Researcher: The target is a peptidylprolyl isomerase from unclassified Acidobacteriota, possibly a single domain of it.

Target sequence: MKVATTRGDFMVTVNRAWAPIGADRFYNLVKHRFYDNASFFRVVPGFVVQFGISAYPPVSAAWEKANIPDEPVTQTNKRGYLTYAKTSMPNTRSTQIFINLKDNAGLDGQGFSPFGYVDAQGMKVVDMLYDQYGDIDQDQISKQGKPYLDKAWPKLDSIKTATLVGPAPKP

Starting binder sequence: MVYVRILNIRKLTEEELKEFEERVRKAEEEGKEVSVMVHYDENAIGPPLPINVKTLEEFKEVVKKLR

Structure prediction before any mutation:
Amino acid sequence: MKVATTRGDFMVTVNRAWAPIGADRFYNLVKHRFYDNASFFRVVPGFVVQFGISAYPPVSAAWEKANIPDEPVTQTNKRGYLTYAKTSMPNTRSTQIFINLKDNAGLDGQGFSPFGYVDAQGMKVVDMLYDQYGDIDQDQISKQGKPYLDKAWPKLDSIKTATLVGPAPKP
Amino acid sequence: MVYVRILNIRKLTEEELKEFEERVRKAEEEGKEVSVMVHYDENAIGPPLPINVKTLEEFKEVVKKLR
Repeated sequence: MKVATTRGDFMVTVNRAWAPIGADRFYNLVKHRFYDNASFFRVVPGFVVQFGISAYPPVSAAWEKANIPDEPVTQTNKRGYLTYAKTSMPNTRSTQIFINLKDNAGLDGQGFSPFGYVDAQGMKVVDMLYDQYGDIDQDQISKQGKPYLDKAWPKLDSIKTATLVGPAPKP
Repeated sequence: MVYVRILNIRKLTEEELKEFEERVRKAEEEGKEVSVMVHYDENAIGPPLPINVKTLEEFKEVVKKLR
């Protein structure tokens, strides 16, 4: 998968065998251009970059309750690994993703199951993402979308396009 | 390492805080580091912020800064 951002492009490799439920959801979301124009709304230096609230409030509303079941953690949360964000409650993964900025093995015991990765070259782009706003109210992002983000949080970086490149992930 | 999970730092009661402080104090006495896993809202989506502390005083400063 190719992710074009306001800071450059990076490639995501999906490994279905690591987390097949999450991998299949992510593939379908990318196929349908779900992440286009979505912001990197939570960037915590030295920890994670989080994205995956839709830029479009009707789309966010449609996916709000579309949770997928938890799955076993088969890979450590290493730098560059992609994992679904969730709450502390079971089965709360839906569309939000984070990229590990360092090895975060402490997350493994909390059910954060990686399903893909960004290579070292792509992580140079991810490391440049704007990181000075701290935590932003996720409900406001979901309900008001990109116009809100552009007005209230204008320095956030965002996904221009996230698109499939090459064949579908193998089982 | 000892893990302390705070589900809502904004709504942390004094009773809960005293319980967490006692766990940190015991870990310090045993020479163990503590990873404080902080949520600001139990309904917020995302991995909790990990903050490692070695002493009760460090833990108190983390809580003071994040509350």

Modeller: All the structures and outcomes here are computed predictions, and none has been checked by experiment.

Researcher: What happens on changing the binder's tyrosine 40 to lysine?

Modeller: Tyr40 sits in a loop and only grazes the target's Asp135. The variant is predicted to bind much more tightly and becomes the current lead. Lys40 has no lasting target contact, but binder Leu7 now rests against the target's Ser88 and hydrogen-bonds to it through its backbone. A positive charge may suit the area near acidic Asp135, though no salt bridge appears and the contacts hardly explain so large a gain.

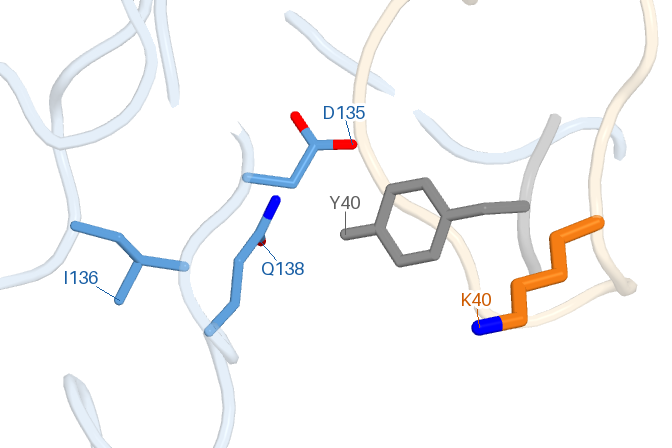
Tyrosine 40 to lysine near target Asp135, Ile136 and Gln138, with the old side chain gray, the new one orange and target residues blue. Dashes in these pictures mark polar contacts in a single prediction; some don't hold up in repeat predictions, and the text doesn't count them.

Researcher: And alanine 44 to isoleucine, in the same loop?

Modeller: Ala44 lightly brushes the target's Lys86, Thr87 and Ser88. This variant underperforms in silico, so alanine stays. Isoleucine makes only glancing contacts too, and binder Leu7 loses its hydrogen bond to Ser88. The branched side chain may shift the loop without finding a pocket to fill.

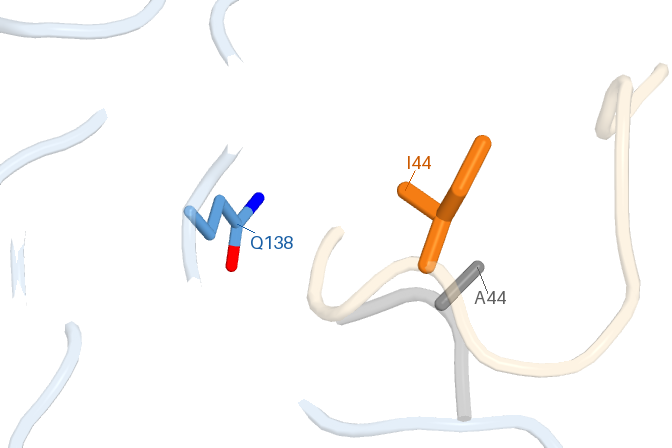
Alanine 44 to isoleucine, with target Gln138.

Researcher: What about aspartate 41 to threonine?

Modeller: This loop residue has just a faint contact with the target's Ser88. The predicted effect is negative, and the edit is dropped. Thr41 holds no target contact, while the hydrogen bonds from binder Arg5 to target Gln110 and from Leu7 to Ser88 disappear. The cost seems indirect, perhaps because the acidic side chain helps shape the loop.

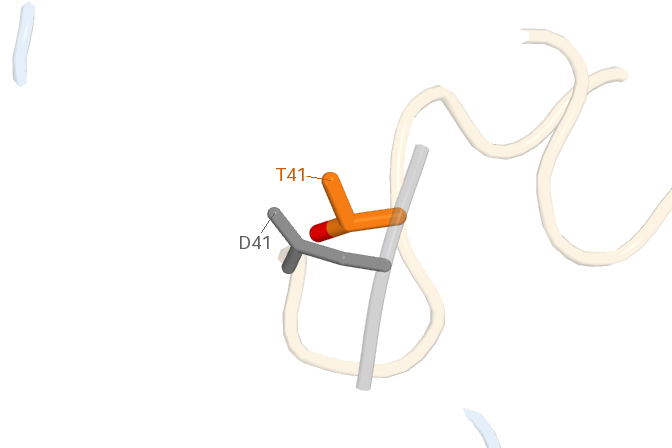
Aspartate 41 to threonine, with no target residue near enough to draw.

Researcher: How does proline 48 to valine fare?

Modeller: In the current lead, loop residue Pro48 skims the target's Arg42 and Phe47. With valine, the binder is predicted to bind more weakly, so proline remains. Val48 also brushes target Leu107 and Gln110, and binder Lys40 gains a salt bridge to Asp135, but binder Tyr3 leaves target Gly106. Proline's ring restricts the backbone, and that stiffness may be worth more than the added contacts.

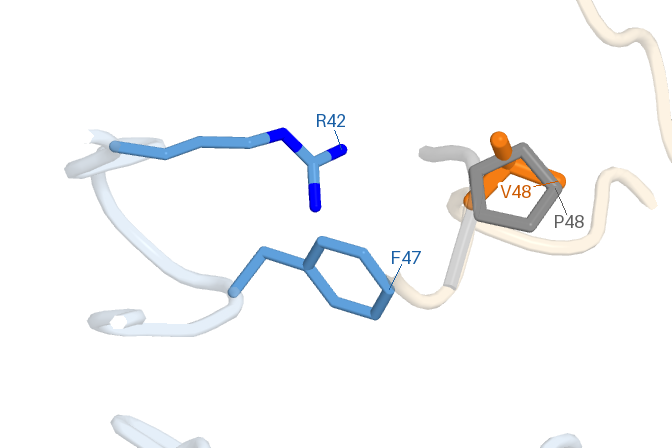
Proline 48 to valine, with target Arg42 and Phe47.

Researcher: On the binder's first strand, what does arginine 5 to tryptophan do?

Modeller: Arg5 lies against the target's Gln110 and hydrogen-bonds to it, while sitting near the like charge of target Lys86. The edit is predicted to be harmful and is not kept. Tryptophan removes that repulsion and touches Ser88 and Gln110, but makes no hydrogen bond, and binder Leu7 loses its hold on Ser88. Bulk alone seems a poor substitute for a polar link.

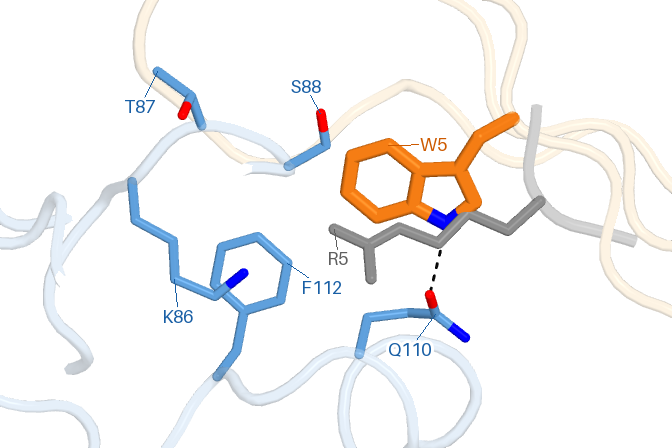
Arginine 5 to tryptophan, with target Lys86, Thr87, Ser88, Gln110 and Phe112.

Researcher: What about the binder's proline 47 to phenylalanine?

Modeller: This loop proline nestles among the target's Phe47, Val48, Phe98, Leu107 and Phe112, with its backbone hydrogen-bonded to target Arg42. The variant underperforms badly in silico and is discarded. It cannot be placed reliably on the target, so its contacts are unknown. The pocket is hydrophobic, but it probably fits a compact ring far better than a projecting aromatic group.

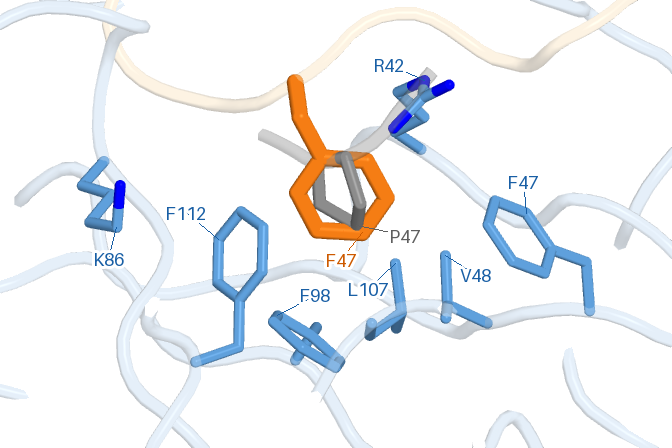
Proline 47 to phenylalanine, with target Arg42, Phe47, Val48, Lys86, Phe98, Leu107 and Phe112.

Researcher: And arginine 5 to asparagine?

Modeller: Arg5 again starts out bonded to the target's Gln110 and close to Lys86. Predicted binding is about the same, so the current lead stands. Asn5 keeps both the contact and the hydrogen bond with Gln110, and binder His39 now bonds to that residue too. This suggests that a hydrogen bond matters more at position 5 than charge does.

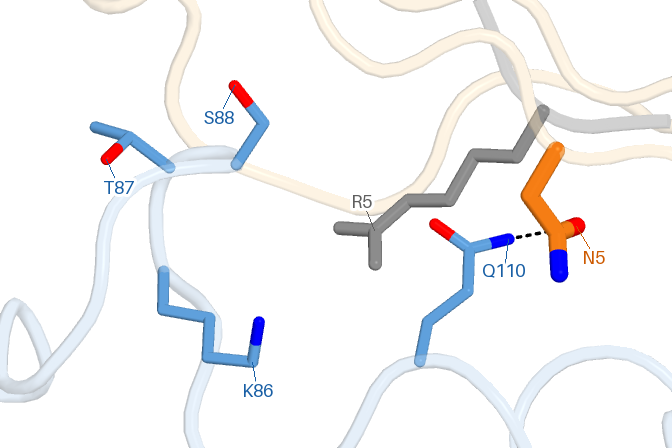
Arginine 5 to asparagine, with target Lys86, Thr87, Ser88 and Gln110.

Researcher: What if arginine 5 to tyrosine comes together with histidine 39 to arginine?

Modeller: Arg5 has its link to the target's Gln110, and His39, on the second strand, rests against target Ser88. The pair outperforms in silico and becomes the current lead. Tyr5 leans on Gln110 and hydrogen-bonds to the backbone of target Gly106, while Arg39 touches Thr87 and Ser88. Binder Pro48 settles against target Leu107 and Phe112, though Leu7 loses Ser88. Tyrosine offers both a flat surface and a hydroxyl, which may help, but this variant cannot divide the credit between the edits.

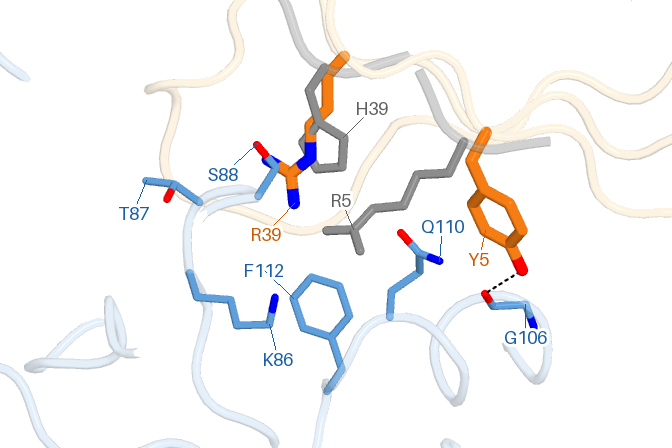
Arginine 5 to tyrosine and histidine 39 to arginine, with target Lys86, Thr87, Ser88, Gly106, Gln110 and Phe112.

Researcher: What comes of arginine 39 to tyrosine plus glycine 46 to alanine?

Modeller: Arg39 contacts the target's Thr87 and Ser88, and Gly46, in the loop, shares a backbone hydrogen bond with target Lys86. Together the edits are predicted to be harmless but no improvement, and neither is kept. Tyr39 touches Ser88 and bonds to Gln110. Ala46 preserves the Lys86 bond, although binder Pro47 loses its bond to target Arg42. Gains and losses may cancel.

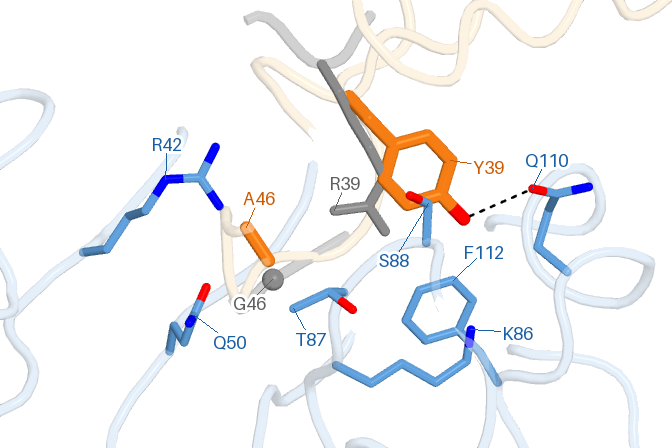
Arginine 39 to tyrosine and glycine 46 to alanine, with target Arg42, Gln50, Lys86, Thr87, Ser88, Gln110 and Phe112.

Researcher: And aspartate 41 to glutamate?

Modeller: Asp41 has no persistent target contact in the current lead. The predicted effect is neutral, so aspartate stays. Glu41 has none either, though binder Arg39 gains a hydrogen bond to the backbone of target Lys86. Since threonine did worse here, the negative charge may matter more than side-chain length.

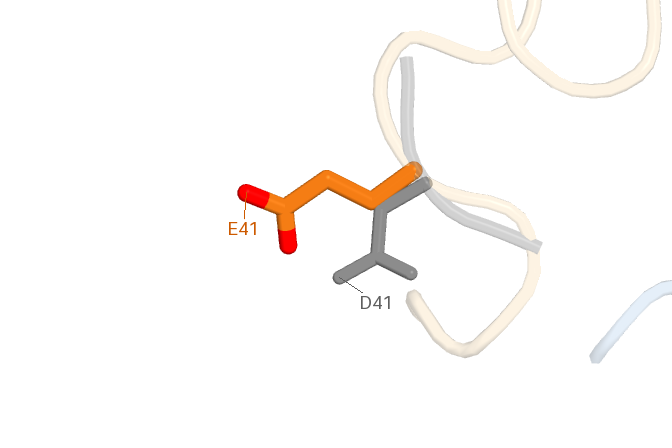
Aspartate 41 to glutamate, with no target residue near enough to draw.

Researcher: What does arginine 39 to alanine do?

Modeller: Arg39 lies along the target's Thr87 and Ser88. The variant is predicted to bind more tightly and takes over as the current lead. Ala39 makes no lasting target contact, but binder Leu7 returns to Ser88 and binder Glu42 meets target Met89. A small residue may let its neighbours settle against this target loop. It also hints that Tyr5 supplied the earlier gain, since Arg39 is dispensable.

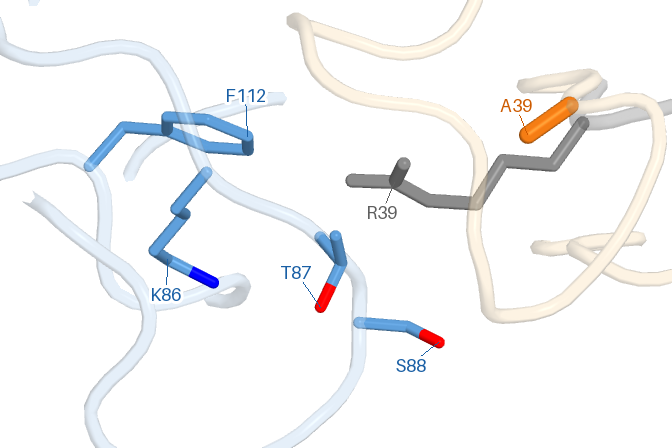
Arginine 39 to alanine, with target Lys86, Thr87, Ser88 and Phe112.

Researcher: How about asparagine 43 to glycine with proline 50 to arginine?

Modeller: Asn43, in the loop, grazes the target's Thr87 and Met89, and Pro50, on the third strand, sits against target Phe47. The predicted effect is strongly negative, and both edits are dropped. No dependable bound arrangement emerges. Glycine could loosen the loop, and arginine puts a flexible, charged chain beside an aromatic ring, so either or both could be responsible.

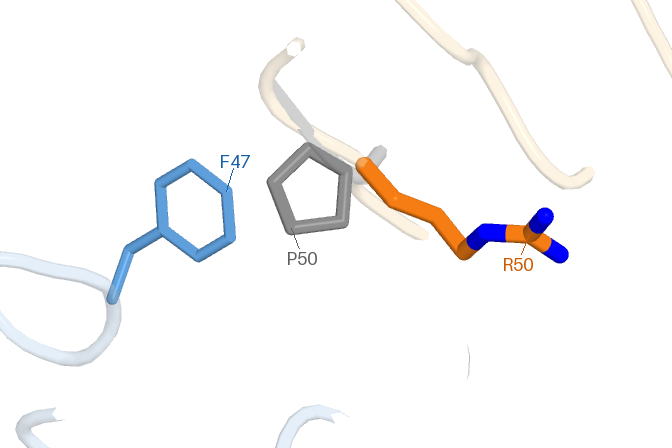
Proline 50 to arginine, with target Phe47.

Researcher: And glutamate 42 to leucine with proline 48 to alanine?

Modeller: In the binder's loop, Glu42 touches the target's Met89, and Pro48 lies against target Leu107 and Phe112. This variant is predicted to bind far more weakly and is set aside. Leu42 keeps the Met89 contact and adds a backbone hydrogen bond to Thr87, whereas Ala48 merely brushes target Phe47. Losing the proline is the likelier cause, given the valine result, but the edits are not separated.

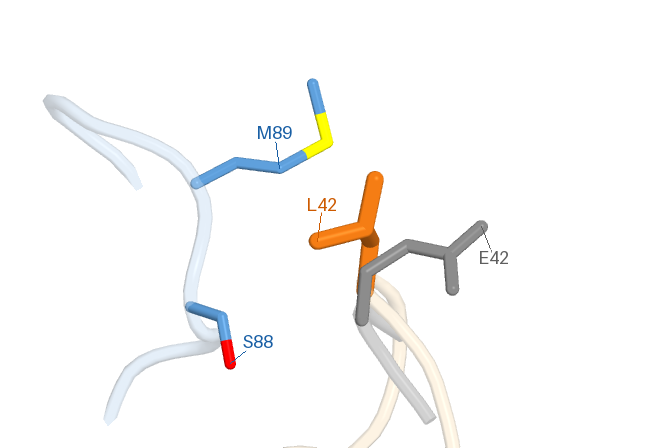
Glutamate 42 to leucine, with target Ser88 and Met89.

Researcher: What about tyrosine 5 to lysine?

Modeller: Tyr5 bonds to the backbone of the target's Gly106 and leans on Gln110. The edit is predicted to be very harmful, so tyrosine stays. Lys5 still touches Gln110 but forms no hydrogen bond, and binder Pro48 slips off Leu107. That fits the pattern at this position: arginine, asparagine and tyrosine each hydrogen-bond to the target, while tryptophan and lysine do not, and both lose ground.

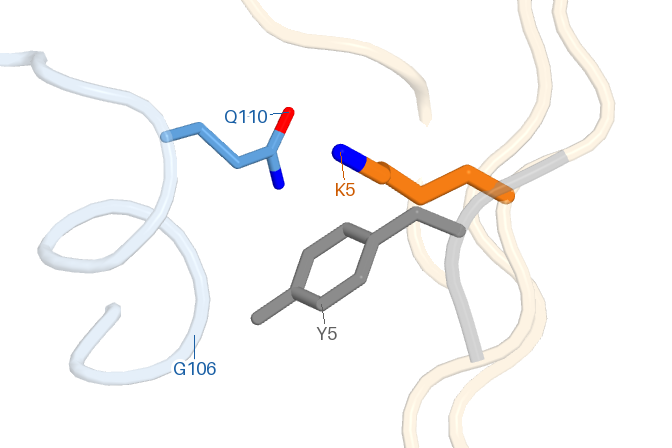
Tyrosine 5 to lysine, with target Gly106 and Gln110.

Researcher: How does isoleucine 45 to valine compare?

Modeller: Loop residue Ile45 rests on the target's Ala85 and Lys86, and its backbone hydrogen-bonds to target Gln50 and Gln138. Valine performs about equally in silico, and the current lead is unchanged. Val45 retains all of these contacts and also touches Gln96. The bonds come from the backbone, so a slightly smaller branched side chain can probably do the same job.

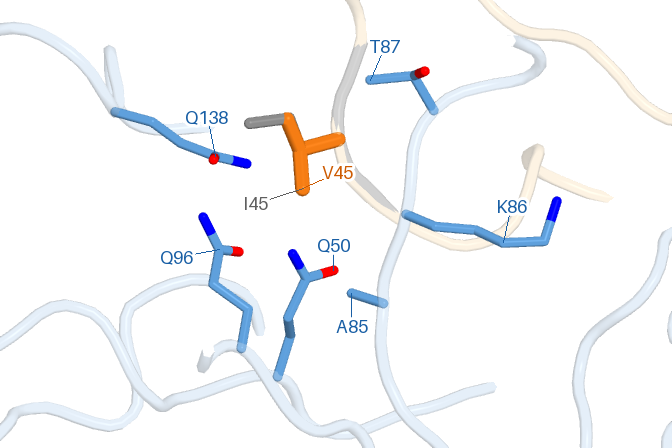
Isoleucine 45 to valine, with target Gln50, Ala85, Lys86, Thr87, Gln96 and Gln138.

Researcher: And the binder's proline 47 to isoleucine?

Modeller: Pro47 occupies the target's hydrophobic pocket and bonds to target Arg42 through its backbone. The predicted effect is sharply negative, so proline is retained. As with phenylalanine, the binder has no trustworthy placement. Hydrophobicity alone seems insufficient, and the ring's shape and backbone constraint probably count, as one might expect for an enzyme that acts on proline.

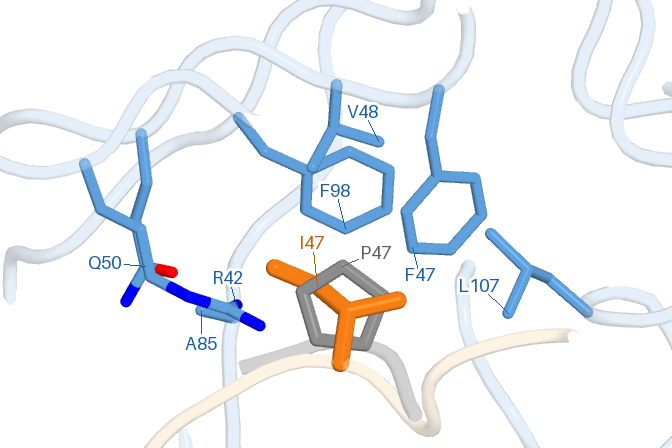
Proline 47 to isoleucine, with target Arg42, Phe47, Val48, Gln50, Ala85, Phe98 and Leu107.

Researcher: Which design is best overall?

Modeller: It is the one carrying tyrosine 40 to lysine, arginine 5 to tyrosine and, by way of arginine, histidine 39 to alanine. It is predicted to bind much more tightly than the starting binder, with a confidently modelled interface.

Final binder sequence: MVYVYILNIRKLTEEELKEFEERVRKAEEEGKEVSVMVAKDENAIGPPLPINVKTLEEFKEVVKKLR

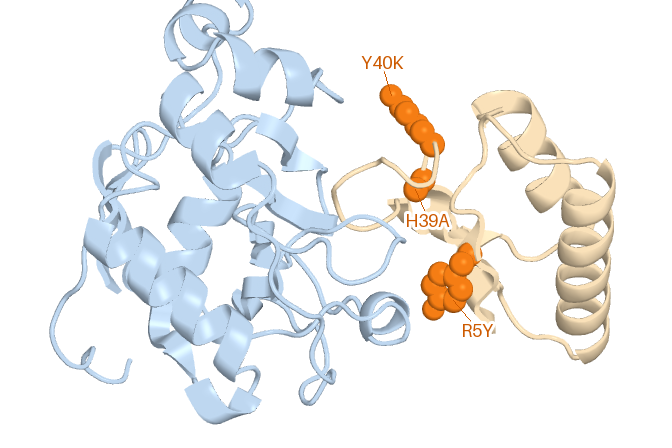
The final complex, with the target pale blue, the binder pale orange and side chains that differ from the start as orange spheres.

Researcher: So what does this target want from a binder?

Modeller: The predictions favor a loop that sets Pro47 into the pocket formed by the target's Phe47, Val48, Phe98, Leu107 and Phe112, with binder Pro48 and Pro50 covering hydrophobic surface beside it. The backbone at binder positions 45 to 47 supplies hydrogen bonds to target Gln50, Gln138, Lys86 and Arg42, and either isoleucine or valine serves at 45.

On the first strand, they favor a hydrogen-bonding side chain at 5, with tyrosine reaching target Gly106 in the best design. Around the edge, they prefer alanine to arginine at 39, lysine to tyrosine at 40, an acidic residue at 41 and alanine to isoleucine at 44.

They argue against replacing Pro47 or Pro48, and against tryptophan or lysine at 5. Pro50 and Asn43 are safest left alone, although they were only changed together. Extra contacts are not enough by themselves, since both Ala39 and Lys40 improve predicted binding without steadily touching the target.